A protein surface made mostly of β-strands poses an awkward chemical problem. Small, aromatic and charged side chains lie side by side, and a binder has to cover the nonpolar ones while repaying every polar group that it takes away from water. The site considered here was such a surface, on a DUF386 domain-containing protein from Negativicutes, and the binder was a nanobody of 124 residues. All structures and binding effects below were computed rather than measured.

Target sequence: MIYGNIHQQETYEFLPAAIRRCLTFARTPEFAALATGSHPIEGKECFVNIASYTTKPEAECSWEAHKDYLDIHILSEGSEYIDIAFLENMKLGAYHKDSDYQEVTGKSQARVLLQPGDFLICFPEDGHKPGIAAETPAPLKKGIFKVRI

Starting nanobody: QVQLVESGGGLVQAGGSLKVSCAASGRTSSGLDFAWFRQAPGKEREFVSGISRNHMEFYADSVKGRFTISRDNTKNTVSLQMDSLKPEDTAVYYCAAKKFSPQFFADEDDADYWGQGTQVTVSS

Folding the sequences together gives this model.
């Protein structure tokens, strides 16, 4: 997992080209203007899900992980905590192949705050629990980039 | 085969609240993503709100902060709580479902199943 900010471009030049293209697109006004829903960038190899929702208490949020795609969570408006843990320390439930969704349970190892422009990259070994209210439930908008591995 | 049946539509005054519900039944009803779409007279059908199988909720900008989607996986039901209703919310509300995928369900062309719709009318 990699926690950073989209405006620190030189810091992240070591990342694979597919990820760098997502970070570059996230800096554009076109990204900020995207409507809620799924938007292709490179067919099914790379797309972004635009989500707008209200954050919740940690106990109401769910752990997840993915096998076929990595996630890049990039906040546009509002804030959230995302809890993180390595999957080797977690209990795995059902895997839903059609949605690339791994059910996960276990203890958090760390928590990150995402504010506008912040990102979190989650690889297949990275369990994450997004949507956690930083103080009280509040609205946010974010992109969740999916890059096929 | 999946069948979707909406309920809870009706007439409400502006500023009021209404809850619509959608019951999913059938052999493959588990593992679906759900969305609400609406169609006002003389307009194209538009996305309102969606909820994935893993409880990720998302909303059109026109309803964000006023509408709340939820799902009960034990009853295979999806609900839309509509608060602070406006006359422009008047429409037939359709429940839709698709087989879940990594892509969020907000495009009506991705729907595998449709309900018959329920009328919501908001008077001034």
């Amino acid at each position: 997992m990699i926690y950073g900010n989209i405006h620190q471009q030189e810091t992240y030049e070591f990342l694979p080209a597919a990820i760098r293209r997502c970070l570059t697109f996230a800096r554009t006004p076109e990204f900020a203007a995207l409507a809620t829903g799924s938007h292709p960038i490179e067919g099914k190899e790379c797309f972004v899900n635009i989500a707008s929702y209200t954050t919740k208490p940690e106990a109401e949020c769910s752990w997840e992980a993915h096998k076929d795609y990595l996630d890049i969570h990039i906040l546009s408006e509002g804030s959230e905590y995302i809890d993180i843990a390595f999957l080797e320390n977690m209990k795995l439930g059902a895997y839903h192949k059609d949605s690339d969704y791994q059910e996960v349970t276990g203890k958090s190892q760390a928590r990150v705050l995402l504010q506008p422009g912040d990102f979190l990259i989650c690889f297949p070994e990275d369990g994450h629990k997004p949507g956690i209210a930083a103080e009280t439930p509040a609205p946010l908008k974010k992109g969740i980039f999916k890059v096929r591995i | 085969q999946v069948q979707l049946v909406e309920s809870g539509g009706g007439l409400v005054q502006a500023g009021g609240s209404l809850k619509v519900s959608c019951a999913a039944s059938g052999r493959t009803s588990s593992g679906l993503d759900f969305a609400w779409f609406r169609q006002a007279p003389g307009k194209e059908r538009e996305f309102v709100s969606g909820i994935s199988r893993n409880h990720m909720e998302f909303y059109a900008d026109s309803v964000k902060g006023r509408f709340t989607i939820s799902r009960d996986n034990t009853k295979n039901t999806v609900s839309l709580q509509m608060d602070s209703l406006k006359p422009e919310d008047t429409a037939v509300y359709y429940c839709a479902a698709k087989k879940f995928s990594p892509q969020f369900f907000a495009d009506e062309d991705d729907a595998d199943y449709w309900g018959q719709g329920t009328q919501v009318t908001v008077s001034s």

Numbering runs sequentially along each chain, not by an antibody scheme, and residues belong to the binder unless identified as the target's.

In the starting model, CDR2 lay against target T36, Y53, H96 and Y101 and formed a salt bridge with target K56. CDR3 covered target G37, S38, F47 and N49 to A51, and reached target Y69, D98 and S99. From the framework, binder F47 touched target T36, and K64 paired with target E77. This design was the first lead.

## Candidate 1: positions 58 and 101

The variant with F to W at position 58 and S to R at position 101 was predicted to engage the target less strongly than the current lead. F58 in CDR2 had rested on target T36, while S101 in CDR3 had only grazed target D98 and S99. Both replacements were bulkier, so crowding was plausible, but no reliable pose emerged to show it.

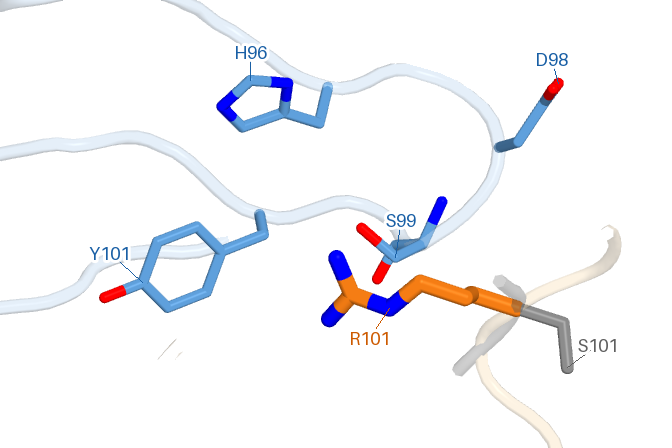
S to R at position 101, laid onto the earlier design's pose, with the old side chain gray, the new one orange, and target H96, D98, S99 and Y101 blue. These views use one predicted model apiece and draw its polar contacts as dashes; the text goes by what most predictions agree on, which may be fewer bonds.

## Candidate 2: position 59

Swapped into the current lead, Y to K at position 59 impaired predicted binding. This CDR2 tyrosine had packed against target Y53 and made a backbone hydrogen bond to target T36. The variant could not be placed with confidence. Lysine offered the same backbone, so the likelier cost was trading an aromatic ring for a flexible, charged chain.

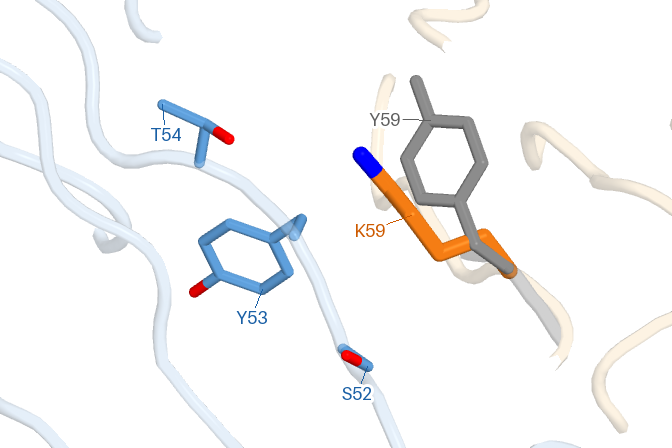
Y to K at position 59, beside target S52, Y53 and T54.

## Candidate 3: positions 56 and 59

If tested, M to F at position 56 with Y to S at position 59 was expected to come out behind the current lead. Both original CDR2 residues had leaned on target Y53, and the new arrangement was uncertain. Removing the ring at 59 again was a reasonable suspect, although the pairing concealed the effect of F56.

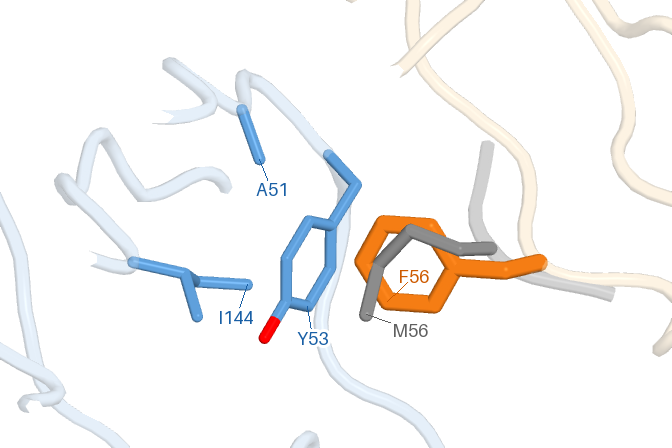
M to F at position 56, near target A51, Y53 and I144.

## Candidate 4: positions 54 and 104

With N to E at position 54 and F to N at position 104, the binder was computed to engage the target less strongly than the current lead. N54 in CDR2 had touched target Y101, and F104 in CDR3 had covered target G37, N49, I50 and A51. No dependable pose resulted. Either the added charge or the lost hydrophobic cover could have been responsible, and the starting design remained the lead.

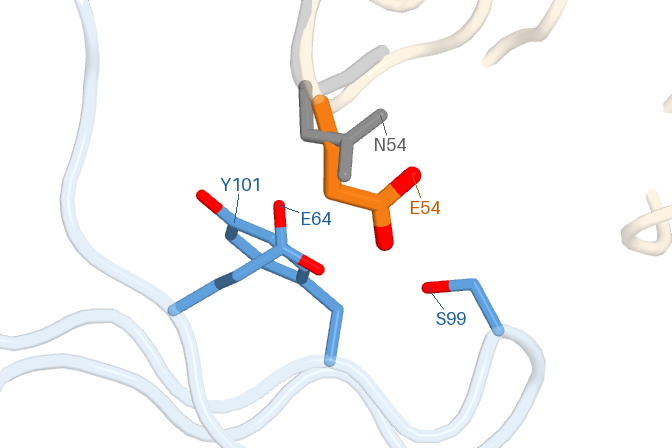
N to E at position 54, laid onto the earlier design's pose, with target E64, S99 and Y101.

## Candidate 5: position 53

Introduced into the current lead, R to M at position 53 boosted predicted binding. The CDR2 arginine had packed against target H96 and hydrogen-bonded to it, whereas methionine only brushed it, so the contacts did not explain the gain. One possibility was that partly burying arginine's charge had cost more than its hydrogen bond repaid. M53 was carried forward.

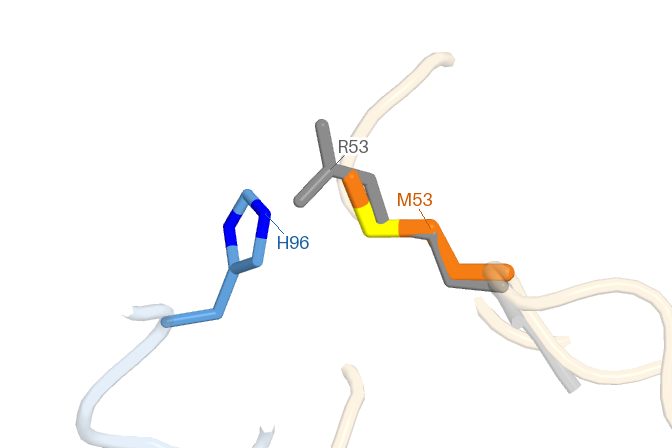
R to M at position 53, next to target H96.

## Candidate 6: positions 57 and 59

In a test, E to L at position 57 with Y to S at position 59 was expected to fall far behind the current lead. E57 in CDR2 had formed a salt bridge with target K56. Y59 had packed against target Y53, with backbone hydrogen bonds to target T36 and S52. The variant had no trustworthy pose, but leucine could not supply the charge, nor serine the ring, and both losses may have counted.

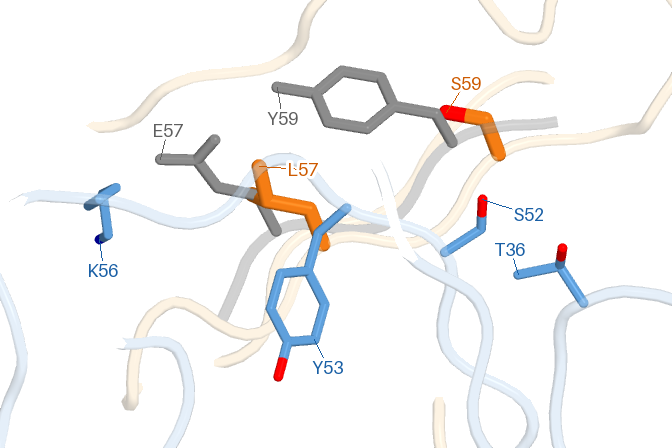
Y to S at position 59 and E to L at position 57, with target T36, S52, Y53 and K56.

## Candidate 7: positions 104 and 106

The CDR3 variant with F to L at position 104 and A to S at position 106 was predicted to engage the target more strongly than the current lead. Leucine gave up contact with target A51 but still covered target G37 and N49, keeping the backbone hydrogen bond to the latter. Alanine had scarcely reached target T36 and G37, whereas serine hydrogen-bonded to the backbone of target T36. That bond may have helped offset one lost between K64 and target S52. Both mutations were kept, their separate effects unknown.

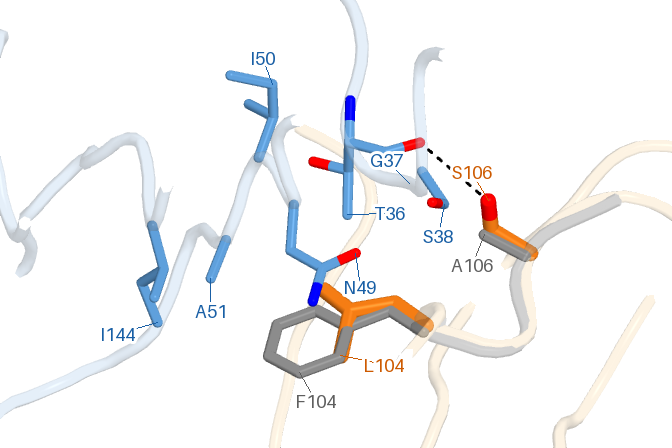
F to L at position 104 and A to S at position 106, with target T36 to S38, N49 to A51 and I144.

## Candidate 8: positions 104 and 106

Placed in the current lead, L to F at position 104 and S to R at position 106 greatly impaired modelled binding. Phenylalanine regained target A51, while arginine lay against target G37 and S38 without serine's bond to target T36. At target S52, Y59 lost its backbone bond and K64 exchanged packing for a hydrogen bond. Since earlier leads had carried F104, the long, charged arginine was the likelier cause.

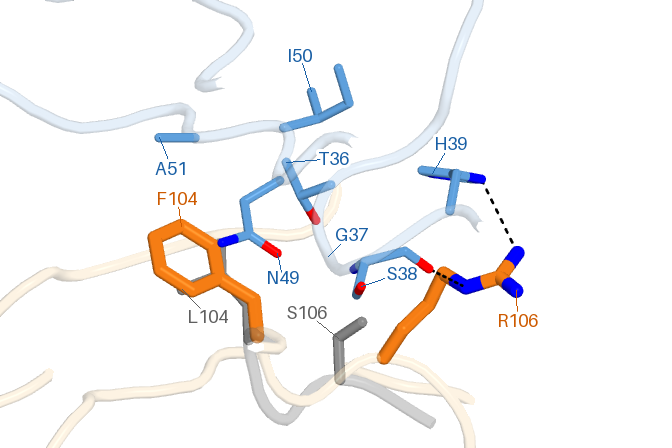
L to F at position 104 and S to R at position 106, with target T36 to H39 and N49 to A51.

## Candidate 9: positions 58 and 59

If tested, F to D at position 58 with Y to H at position 59 was expected to trail the current lead by a wide margin. The original rings had rested on target T36 and Y53, respectively, and no convincing pose was found without them. A carboxylate and a smaller, more polar ring probably offered too little nonpolar surface.

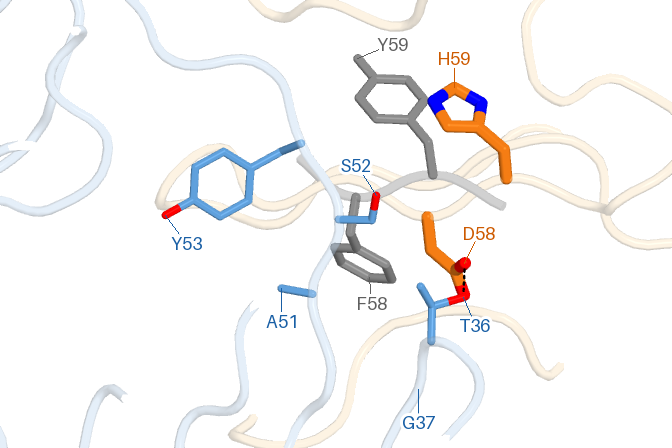
F to D at position 58 and Y to H at position 59, with target T36, G37 and A51 to Y53.

## Candidate 10: positions 56 and 100

Carrying M to F at position 56 and F to H at position 100, the binder was predicted to engage the target more strongly than the current lead. In that lead, M56 had touched target I144; phenylalanine instead settled against target A51 and Y53, plausible partners for a flat ring. In CDR3, F100 had contacted target S99, and histidine added a hydrogen bond to it and packing on target D98. Framework salt bridges also appeared, from D61 to target K141 and from K64 to target E77. Neither mutation could take sole credit, and both went forward.

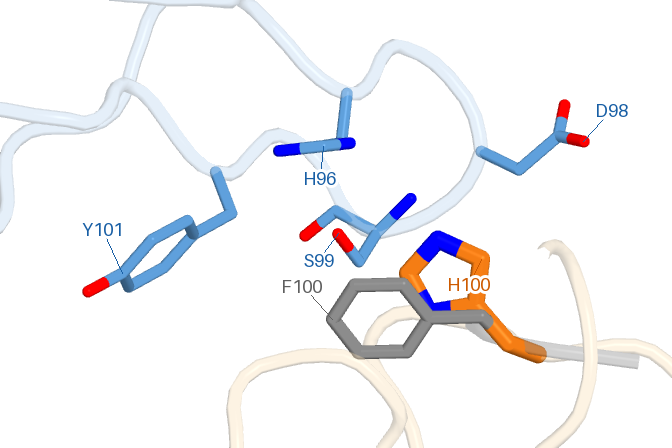
F to H at position 100, among target H96, D98, S99 and Y101.

## Candidate 11: positions 56 and 103

Swapped into the current lead, F to L at position 56 and Q to G at position 103 sharply weakened predicted binding. Leucine kept target Y53 but lost target A51. Q103 in CDR3 had packed against target S38 and F47, which glycine hardly reached. The D61 salt bridge to target K141 and the L104 backbone bond to target N49 also vanished. Beyond the reduced packing, glycine may have loosened the loop.

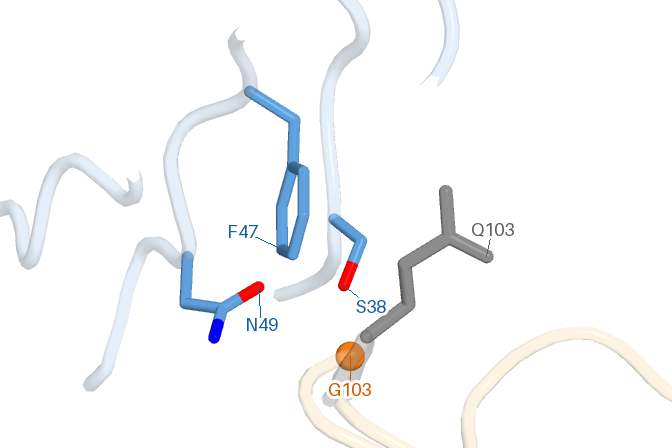
Q to G at position 103, with target S38, F47 and N49.

## Candidate 12: position 104

Tested alone, L to N at position 104 was expected to come out far behind the current lead. Leucine had covered target G37 and N49 while its backbone bonded to the latter; asparagine left the binder's placement uncertain. Because the two side chains are similar in size, polarity was the probable cause. An amide is costly to bury without hydrogen-bonding partners.

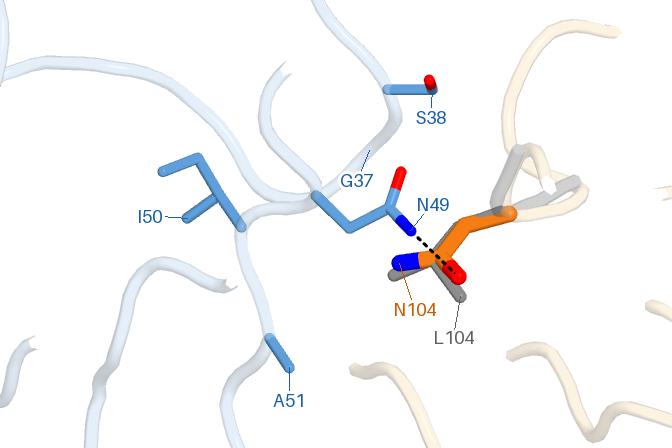
L to N at position 104, with target G37, S38 and N49 to A51.

## Candidate 13: position 104

The variant with L to Q at position 104 was computed to engage the target far less strongly than the current lead. Again, no reliable pose showed what replaced leucine's contacts with target G37 and N49. Lengthening the amide side chain brought no rescue, which suggested that this position needed hydrophobic character more than reach.

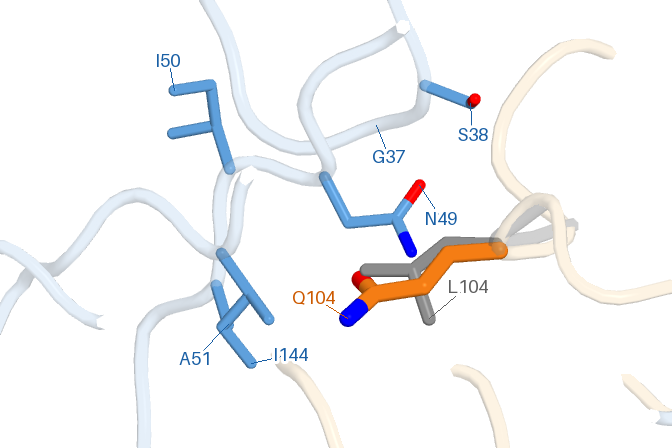
L to Q at position 104, with target G37, S38, N49 to A51 and I144.

## Candidate 14: positions 58 and 59

Introduced into the current lead, F to D at position 58 and Y to E at position 59 severely impaired predicted binding. F58 had touched target T36 and A51, and Y59 had engaged target T36, S52 and Y53. The binder adopted a different pose, in which neither acid held a lasting target contact. Adjacent carboxylates probably favored water over the surface that the rings had covered.

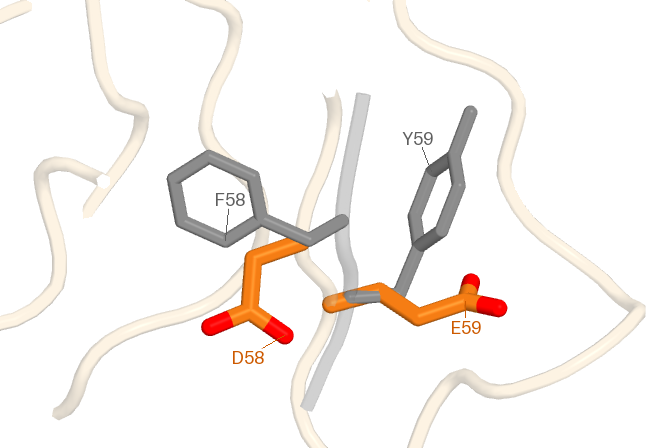
Y to E at position 59 and F to D at position 58, with the old binder laid onto the new pose and no target residue near enough to draw.

## Candidate 15: positions 58 and 100

If tested, F to Y at position 58 with H to A at position 100 was expected to come out far ahead of the current lead. Tyrosine stayed on target T36 but lost target A51. Alanine gave up histidine's packing on target D98 and S99 and its hydrogen bond to the latter. These local losses did not explain the improvement. Elsewhere in CDR3, however, K99 gained packing and a salt bridge with target D98, and P102 met target Y69. A smaller residue at 100 may have let the loop settle, though neither mutation was isolated. Both were kept.

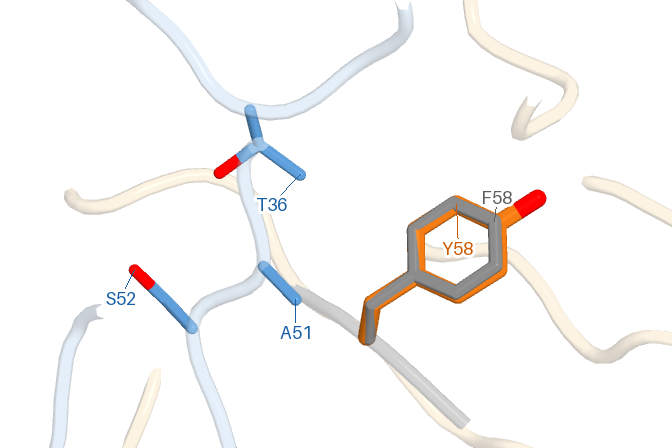
F to Y at position 58, with target T36, A51 and S52.

## Candidate 16: positions 101 and 102

With S to D at position 101 and P to D at position 102, the binder was predicted to engage the target less strongly than the current lead. Position 101 still only skimmed target D98 and S99. D102 kept proline's contacts with target N49 and S99, traded target Y69 for target F47, and added a backbone bond to target D98, on which K99 no longer packed. Repulsion near that target aspartate, or the loss of proline's rigidity, may have outweighed the extra bond. Neither mutation was retained.

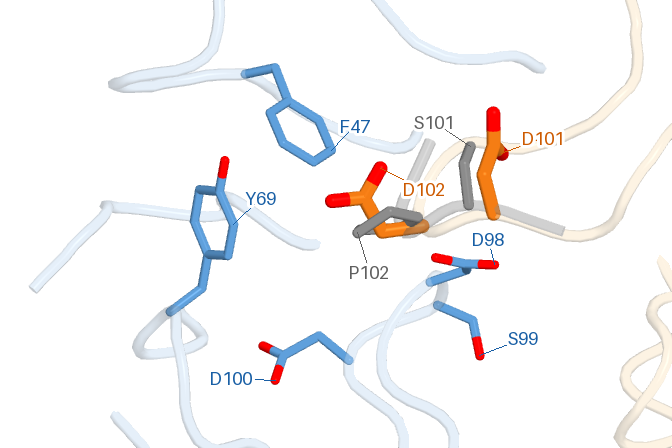
P to D at position 102 and S to D at position 101, with target F47, Y69, D98, S99 and D100.

## The resulting design

Candidate 15 was the best overall, with a confidently modelled interface and far better predicted binding than the start. Its new residues were M53, F56, Y58, A100, L104 and S106.

Final nanobody: QVQLVESGGGLVQAGGSLKVSCAASGRTSSGLDFAWFRQAPGKEREFVSGISMNHFEYYADSVKGRFTISRDNTKNTVSLQMDSLKPEDTAVYYCAAKKASPQLFSDEDDADYWGQGTQVTVSS

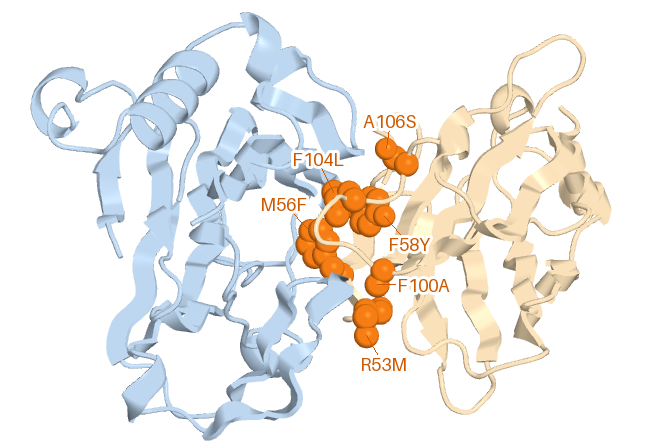
The whole final complex, with the target pale blue, the binder pale orange, and side chains that differ from the start as orange spheres.

The predictions most clearly favored tyrosine at 59 against target Y53, a hydrophobic residue at 104 over target G37 and N49, and methionine over arginine at 53. Paired mutations gave less direct support to phenylalanine at 56, tyrosine at 58, a small residue at 100, proline at 102, glutamine at 103, and a small hydrogen-bond donor at 106. Backbone hydrogen bonds to target T36, N49 and S52 accompanied this packing, as did salt bridges from binder E57, D61, K64 and K99 to target K56, K141, E77 and D98, respectively.

The predictions disfavored lysine at 59 and amides at 104, along with combinations that put acids at 58 and 59 or at 101 and 102, glycine at 103, or arginine at 106. Overall, they favored aromatic and aliphatic side chains over the target's strands, with charges placed where an opposite charge could meet them.